The target was the chitin-binding type-4 domain-containing protein from Polyphaga.

Target sequence: MNLKLTLLLVVCLGVFINKEVNGHGYMIHPPNRASLWRIDWRQPSNYEDNEFFCGGTHVQYVLNGGKCGPCGDNWSDPVPRSNENGGTYGNGLIFVNYTAGEVIPVTSILTANHLGSLHYSLCELTDPSQPETEECFKPLRLADGTASTQLNVRDYQVISLVKLPDDFACDRCVLRWHYRTGNSWGDCPDGSGGVGCGDQEVFRSCADIRILPKDSDVPNPPEVPVVSTEPPPPPSQPPVEPDSSEETDSEEYELVCHYKPKSRKTHVEDVKKILLNP

Starting minibinder sequence: MSDDASEEFLRLIREYKAEADGRLSAEEVAFFLDAGENMDRYGPAYLPAFEIQLEELRRRRRRR

In silico complex, binder last:
């Protein structure tokens, strides 16, 4: 019985491992620079917007001394790098305005969940002719006062409630999503070894946002998202428990290969039916 | 991916089309087709972003 599921999982992994190692995730809301083409067809396409992993762990830790481009590019790439301000995807388009002190819902997609944690930081881009630098980014806290969102083994959509600084506004800020995975063995700070310690894979996404003053005359973005003083839940399926209904064998039956429907074009075809029929 | 998310996604598109009396711009059509691709690729996780962008699209339409 469970052998059939195990065999299916092995076959799926074998097939997709050989063709492509898609990245582990990205920030989809606010929309990150590399994913803007998903909401504005005029933007440069990027089908690998989940793969900004600093060039890979060998490149990051062995060749670049642990450094990563501020927005997930290979540190050794020429500045501005593709995902940086002034790069291929960093055109300064702002899709979302926030208000100083707001708790904002930030949506992450984990296309391959390797545990670990999600971290958020903010950079005010005071010179829009230059790319942001690593030194510009200041860490943000979550609404509960913690420094990061910890990932559970079955998470694939995660909403972080991120607190924006009080009494801070900016015409152009860069919100950085930073995913430090937690499934590799390494040296812990106390001298012990442990899973999640030491060098881990890192992924980054950057989004351009505006933060309005609390007393601004500028209206909030057209209403409708409930932007209030209370932390918003996710829009429709709050606390999506993507895998909590799993009884035993894990949510691997939602593996990307099974659920990554190159051959399953169901939503696109259903959308076409809706749009083209009177 | 949850059937609820797929149903809600399609319901929102039908609702928008009804609000527009079936008259959608090329930009609106392209947006919905791209949203279908994102649902197919990313599943339910895309839905919150779709909902936010859809409300922006409504706001722009109401200004016309």

All structures and effects on binding described here were computational predictions, not measurements.

The first variant carried D40Y. In the starting design, which served as the template, binder D40 on helix 2 lay against target K265 and H267 and hydrogen-bonded to the H267 side chain and the backbone of H267 and V268. As a result of the replacement, predicted affinity decreased, and the template was kept. The variant could not be placed reliably on the target, perhaps because a bulky tyrosine could not reproduce the hydrogen bonds of a short carboxylate.

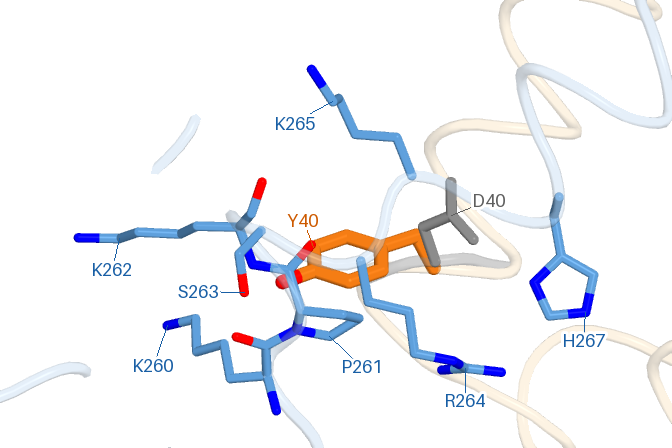
Binder D40Y near target R264, K265 and H267, with the old side chain gray, the new one orange and target residues blue. Dashes in these pictures mark polar contacts in a single prediction; the description keeps to bonds found in a majority of the models.

The next variant combined F32A and D40N on helix 2, removing a ring that touched target L275 and neutralizing the aspartate beside target H267. Its predicted effect on binding was an impairment, and it was set aside. No dependable binding mode emerged. Either the lost hydrophobic surface or altered hydrogen bonding could have been responsible.

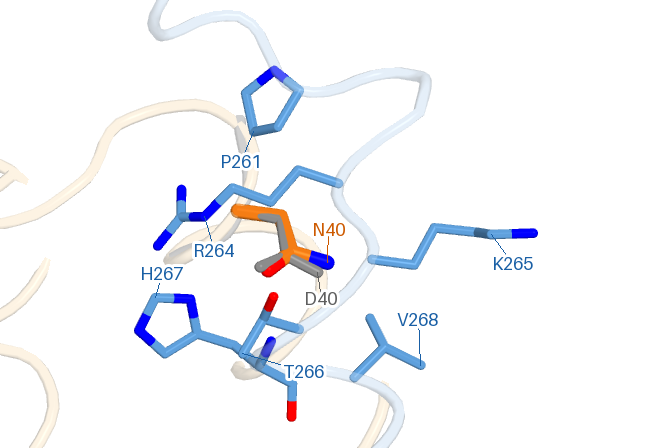
Binder D40N beside target T266, H267 and V268.

F9Y, E27A and L47M were then introduced together. Binder F9 on helix 1 rested against target H267 and V271, whereas E27 on helix 2 and L47 on helix 3 had no lasting partners. The prediction made this set a loser for binding, and the template stood. The arrangement of the complex was uncertain. A hydroxyl beside the nonpolar target V271 may have been costly, although F9Y was not tested alone.

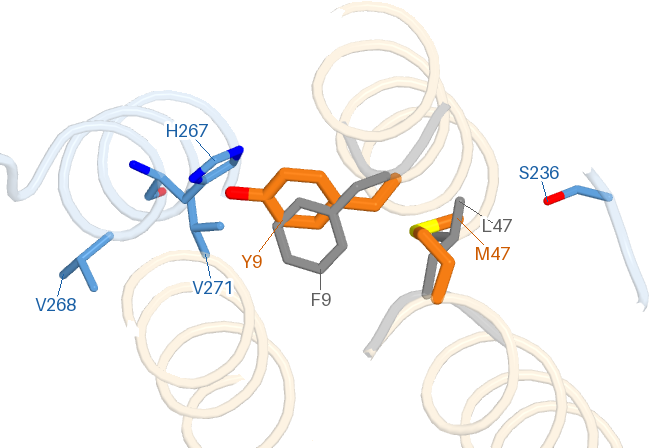
Binder F9Y and L47M, with target S236, H267, V268 and V271.

P44A and A45E altered helix 3, where P44 only grazed target Y259 and A45 made no consistent contact. With both introduced, the computed verdict was essentially no change, and neither was kept. The binder shifted, E45 met target W185, and A44 had no regular partner. The added contact apparently brought no net benefit.

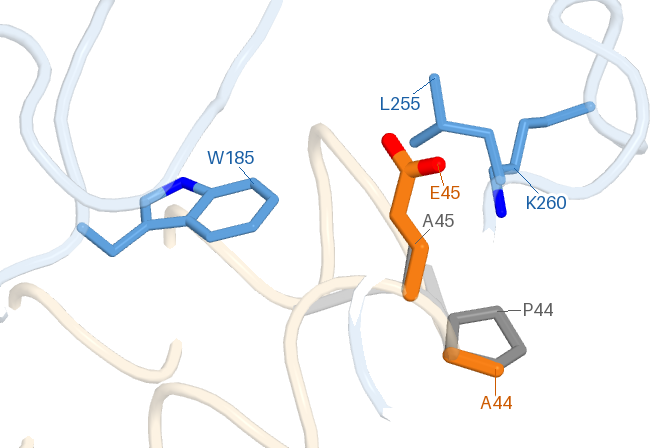
Binder A45E and P44A, with target W185, L255 and K260.

A30E and Y42M on helix 2, together with A49D on helix 3, replaced residues that had no persistent contact with the target. These replacements strengthened predicted binding, and the variant became the template. The binder now sat differently: M42 lay against target W37 and Y47, D49 formed a salt bridge with target R38, and E30 brushed target W41. A flexible methionine fitting against aromatic rings and a new charge pair plausibly favored this placement, but their contributions could not be separated.

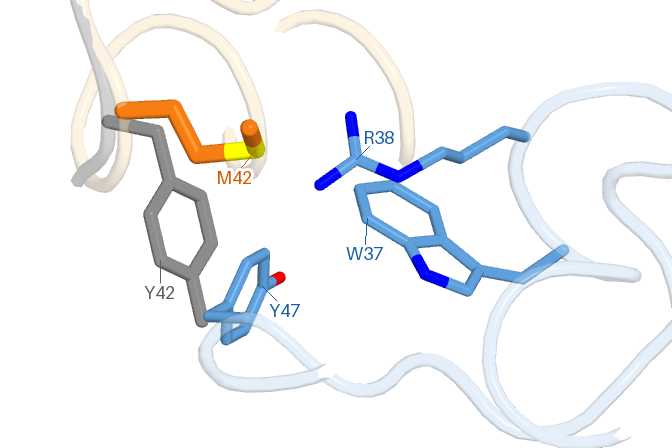
Binder Y42M with target W37, R38 and Y47.

F9L, G36I and I52L followed. Binder F9 contacted target H267 and V271, G36 on helix 2 lightly touched those residues and target V268, and I52 on helix 3 met target I39. As a result of these replacements, predicted affinity fell sharply, and they were discarded. No reliable complex was obtained. Branched isoleucine may have crowded the space that glycine left open, and loss of the phenylalanine ring could have added to the cost.

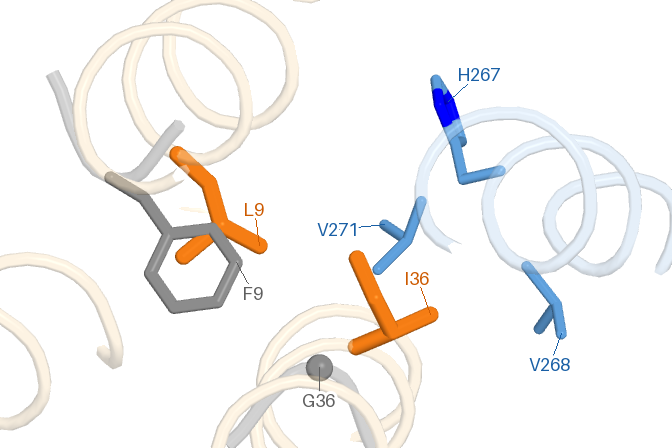
Binder G36I and F9L beside target H267, V268 and V271.

Another variant carried L10K, I13L and M42V. On helix 1, L10 touched target D270 and I274, and I13 touched target V271 and I274, while M42 on helix 2 lay against target W37 and Y47. The modelled effect was an impairment, so the template remained. In a shifted complex, K10 and L13 kept the old partners, and L13 also reached target D270, but V42 lost target W37 and scarcely reached Y47. Valine may have been too short for this aromatic patch, though contacts elsewhere also changed.

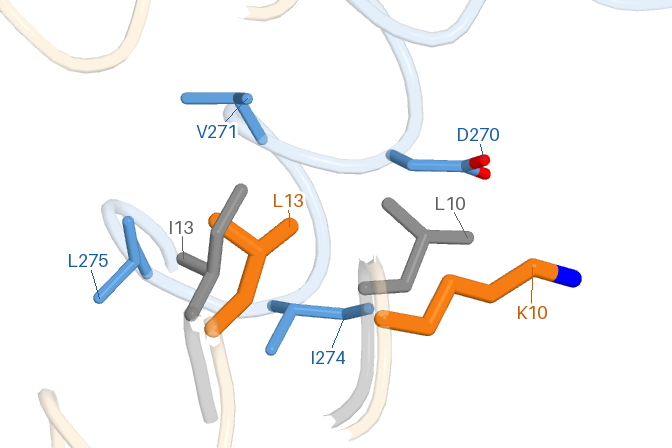
Binder I13L and L10K with target D270, V271, I274 and L275.

S2L, N38R and E56Q were tried together. Binder S2, in the N-terminal loop, had no regular partner, N38 on helix 2 hydrogen-bonded to target Y47, and E56 on helix 3 skimmed target I39. The calculation made this combination a winner for binding, and it became the template. Binder R38 lay against target W37 and hydrogen-bonded to target S45 and the W41 backbone. Binder Q56 settled against target I39, E30 gained a salt bridge with target R42, and L2 stayed unengaged. Arginine's reach and multiple hydrogen-bond donors probably suited this target loop, although the gain belonged to the whole set.

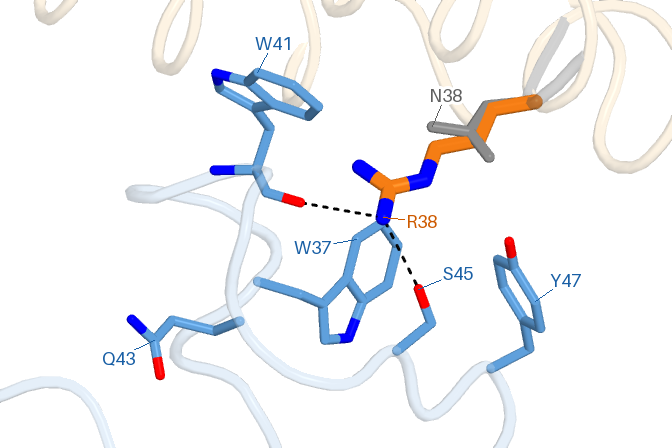
Binder N38R with target W37, W41, S45 and Y47.

R11V, R14F and D49L came next. On helix 1, R11 had no stable contact and R14 leaned on target I274, while D49 on helix 3 paired with target R38. With these introduced, the predicted verdict was a large impairment, and the template was retained. The binder had no well-defined placement. Leucine could not preserve the salt bridge, a likely cause, but the helix 1 replacements may also have mattered.

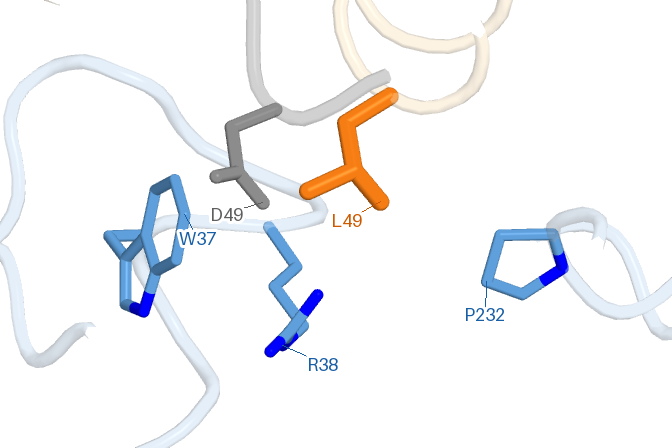
Binder D49L near target W37, R38 and P232.

L12Q and D34K changed a helix 1 leucine with no sustained target contact and a helix 2 aspartate that touched target W41. The pair strengthened modelled binding and was carried into the template. Neither new residue engaged the target consistently. Instead the binder shifted: its R38 gained contact with target Y47 and a hydrogen bond to the target Q43 backbone, and its Q56 bonded to the target I39 backbone. The benefit seemed indirect, and the contacts did not reveal which replacement produced it.

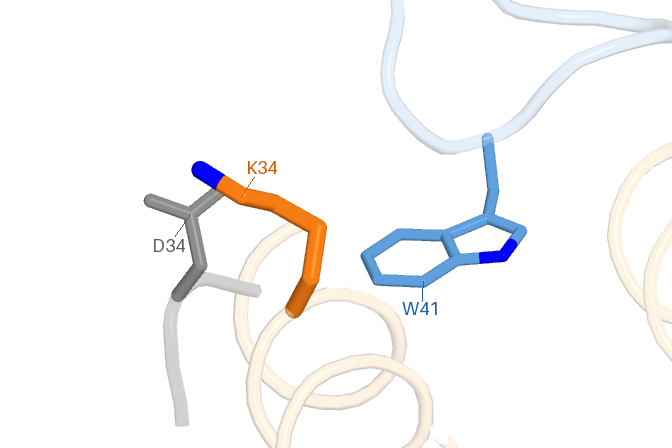
Binder D34K beside target W41.

R38Q was examined alone. Binder R38 lay against target W37 and Y47 and hydrogen-bonded to target S45 and the backbone of W41 and Q43. As a result of the replacement, predicted affinity dropped steeply, so arginine stayed. Glutamine kept target W37 and S45 but lost Y47 and the backbone bonds, and binder Q56 lost its bond to target I39. The shorter, neutral side chain apparently could not span the loop as arginine had.

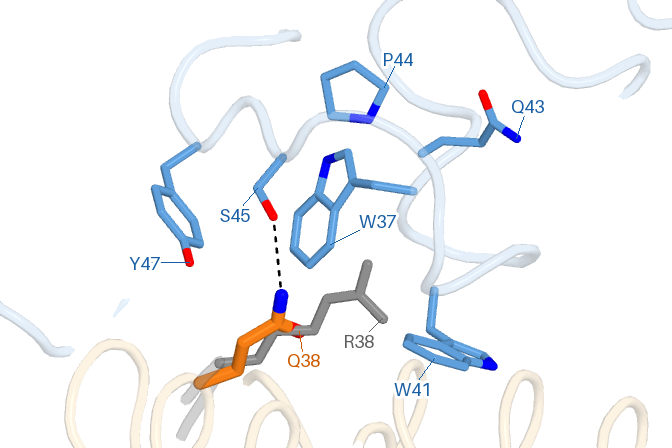
Binder R38Q with target W37, W41, Q43, S45 and Y47.

I13V, D40Y and R41H were then combined. Binder I13 touched target V271 and I274, binder D40 hydrogen-bonded to target H267 and V268, and R41 on helix 2 rested on target Y47. The expected effect on binding was an impairment, and the variant was dropped. Binder H41 retained target Y47, but V13 lost target V271, and Y40 traded the hydrogen bonds for contact with target R264. Since D40Y alone had been unfavorable in the starting design, it probably contributed here.

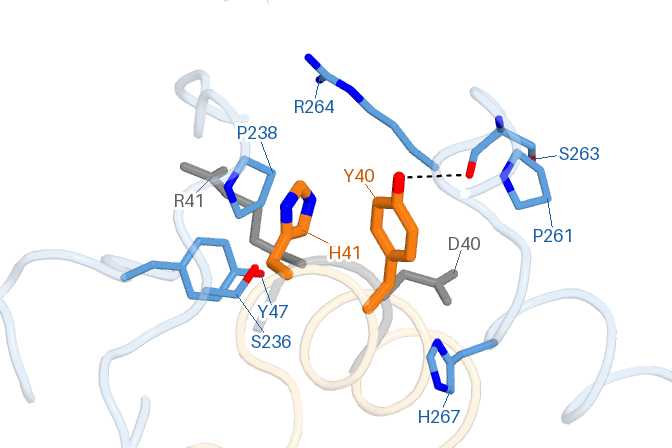
Binder D40Y and R41H, with target Y47, R264 and H267.

M1Y and D49K replaced the unengaged N-terminal residue and the aspartate paired with target R38. The prediction marked this variant a heavy loser for binding, leaving the template unchanged. Binder Y1 found no steady partner, while K49, in a shifted complex, touched target E230 and sat close to the positive target R38. Repulsion had probably displaced attraction. Together with the variant containing D49L, this suggested a preference for an acid at binder position 49.

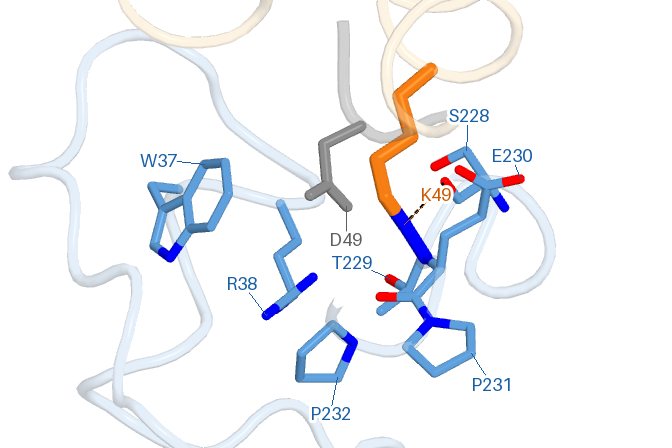
Binder D49K near target W37, R38 and E230.

R60E reversed the charge of a helix 3 arginine that lay near target R42. With it introduced, the computed verdict was improvement, and the variant became the template. Binder E60 formed a salt bridge with target R42, and Q56 exchanged its hydrogen bond to target I39 for bonds to target D40 and the W41 backbone. Turning a repulsive pair into an attractive one was the likely reason.

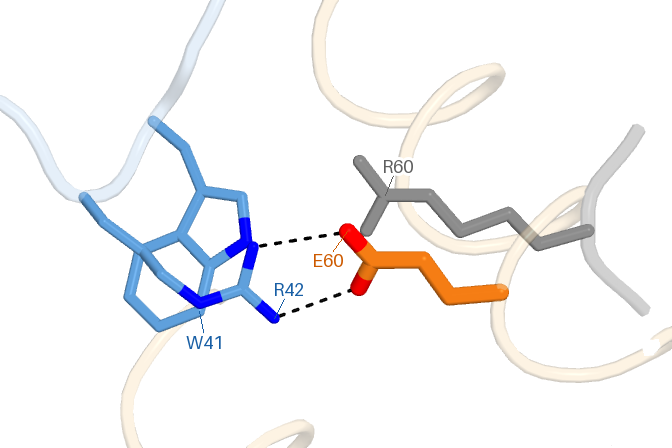
Binder R60E beside target W41 and R42.

G36A added a methyl group where helix 2 made only glancing contact with target H267, V268 and V271. This replacement left predicted binding about as it was and was not adopted. Alanine fitted against those residues, but binder E37 lost contact with target V268, and binder D40 lost its hydrogen bond to that residue's backbone. The gains and losses may have cancelled.

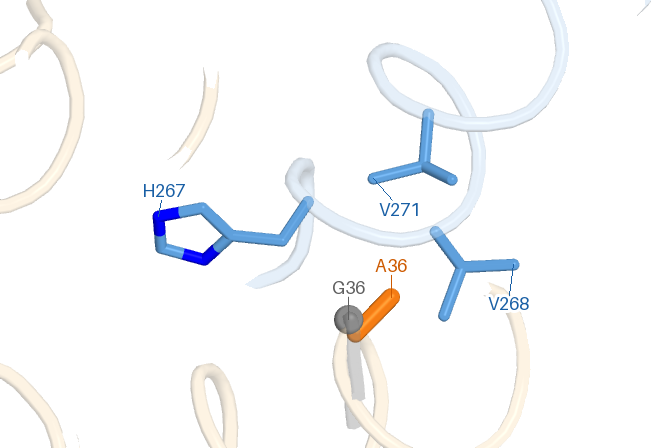
Binder G36A with target H267, V268 and V271.

The best design was therefore the template carrying S2L, L12Q, A30E, D34K, N38R, Y42M, A49D, E56Q and R60E. Its interface was modelled with confidence, and its predicted binding was far better than that of the starting design.

Final sequence: MLDDASEEFLRQIREYKAEADGRLSAEEVEFFLKAGERMDRMGPAYLPDFEIQLEQLRRERRRR

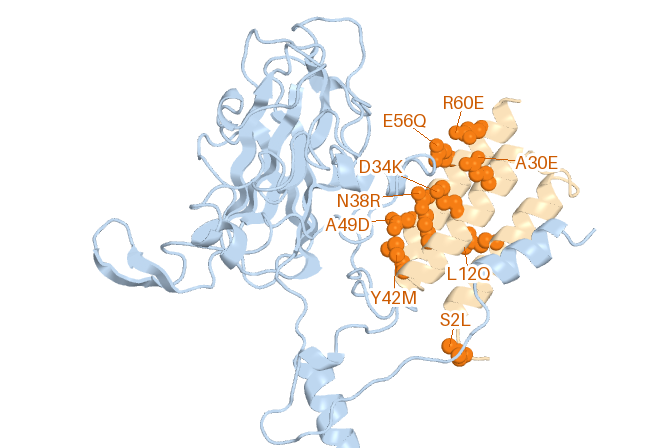
The whole final complex, with the target pale blue, the binder pale orange and side chains that differ from the start as orange spheres.

The predictions favored a binder that engaged two target regions. Along target H267 to L275, they favored keeping hydrophobic binder residues F9, L10, I13, F32 and L33, with hydrogen bonds from S6, K17 and especially the short carboxylate of binder D40. A small residue, glycine or alanine, suited binder position 36.

Along target W37 to Y47, they favored arginine at binder position 38 to reach the loop backbone, methionine at 42 against the aromatic rings, and a hydrogen-bonding glutamine at 56. Acids at binder positions 49 and 60 complemented target R38 and R42, respectively. Single replacements supported the choices at binder positions 38, 40 and 60, whereas most other preferences were inferred from contacts and combined changes. On the binder, the predictions argued against positive charge at 49 or 60, shorter side chains at 38 or 42, and bulky ones at 36 or 40.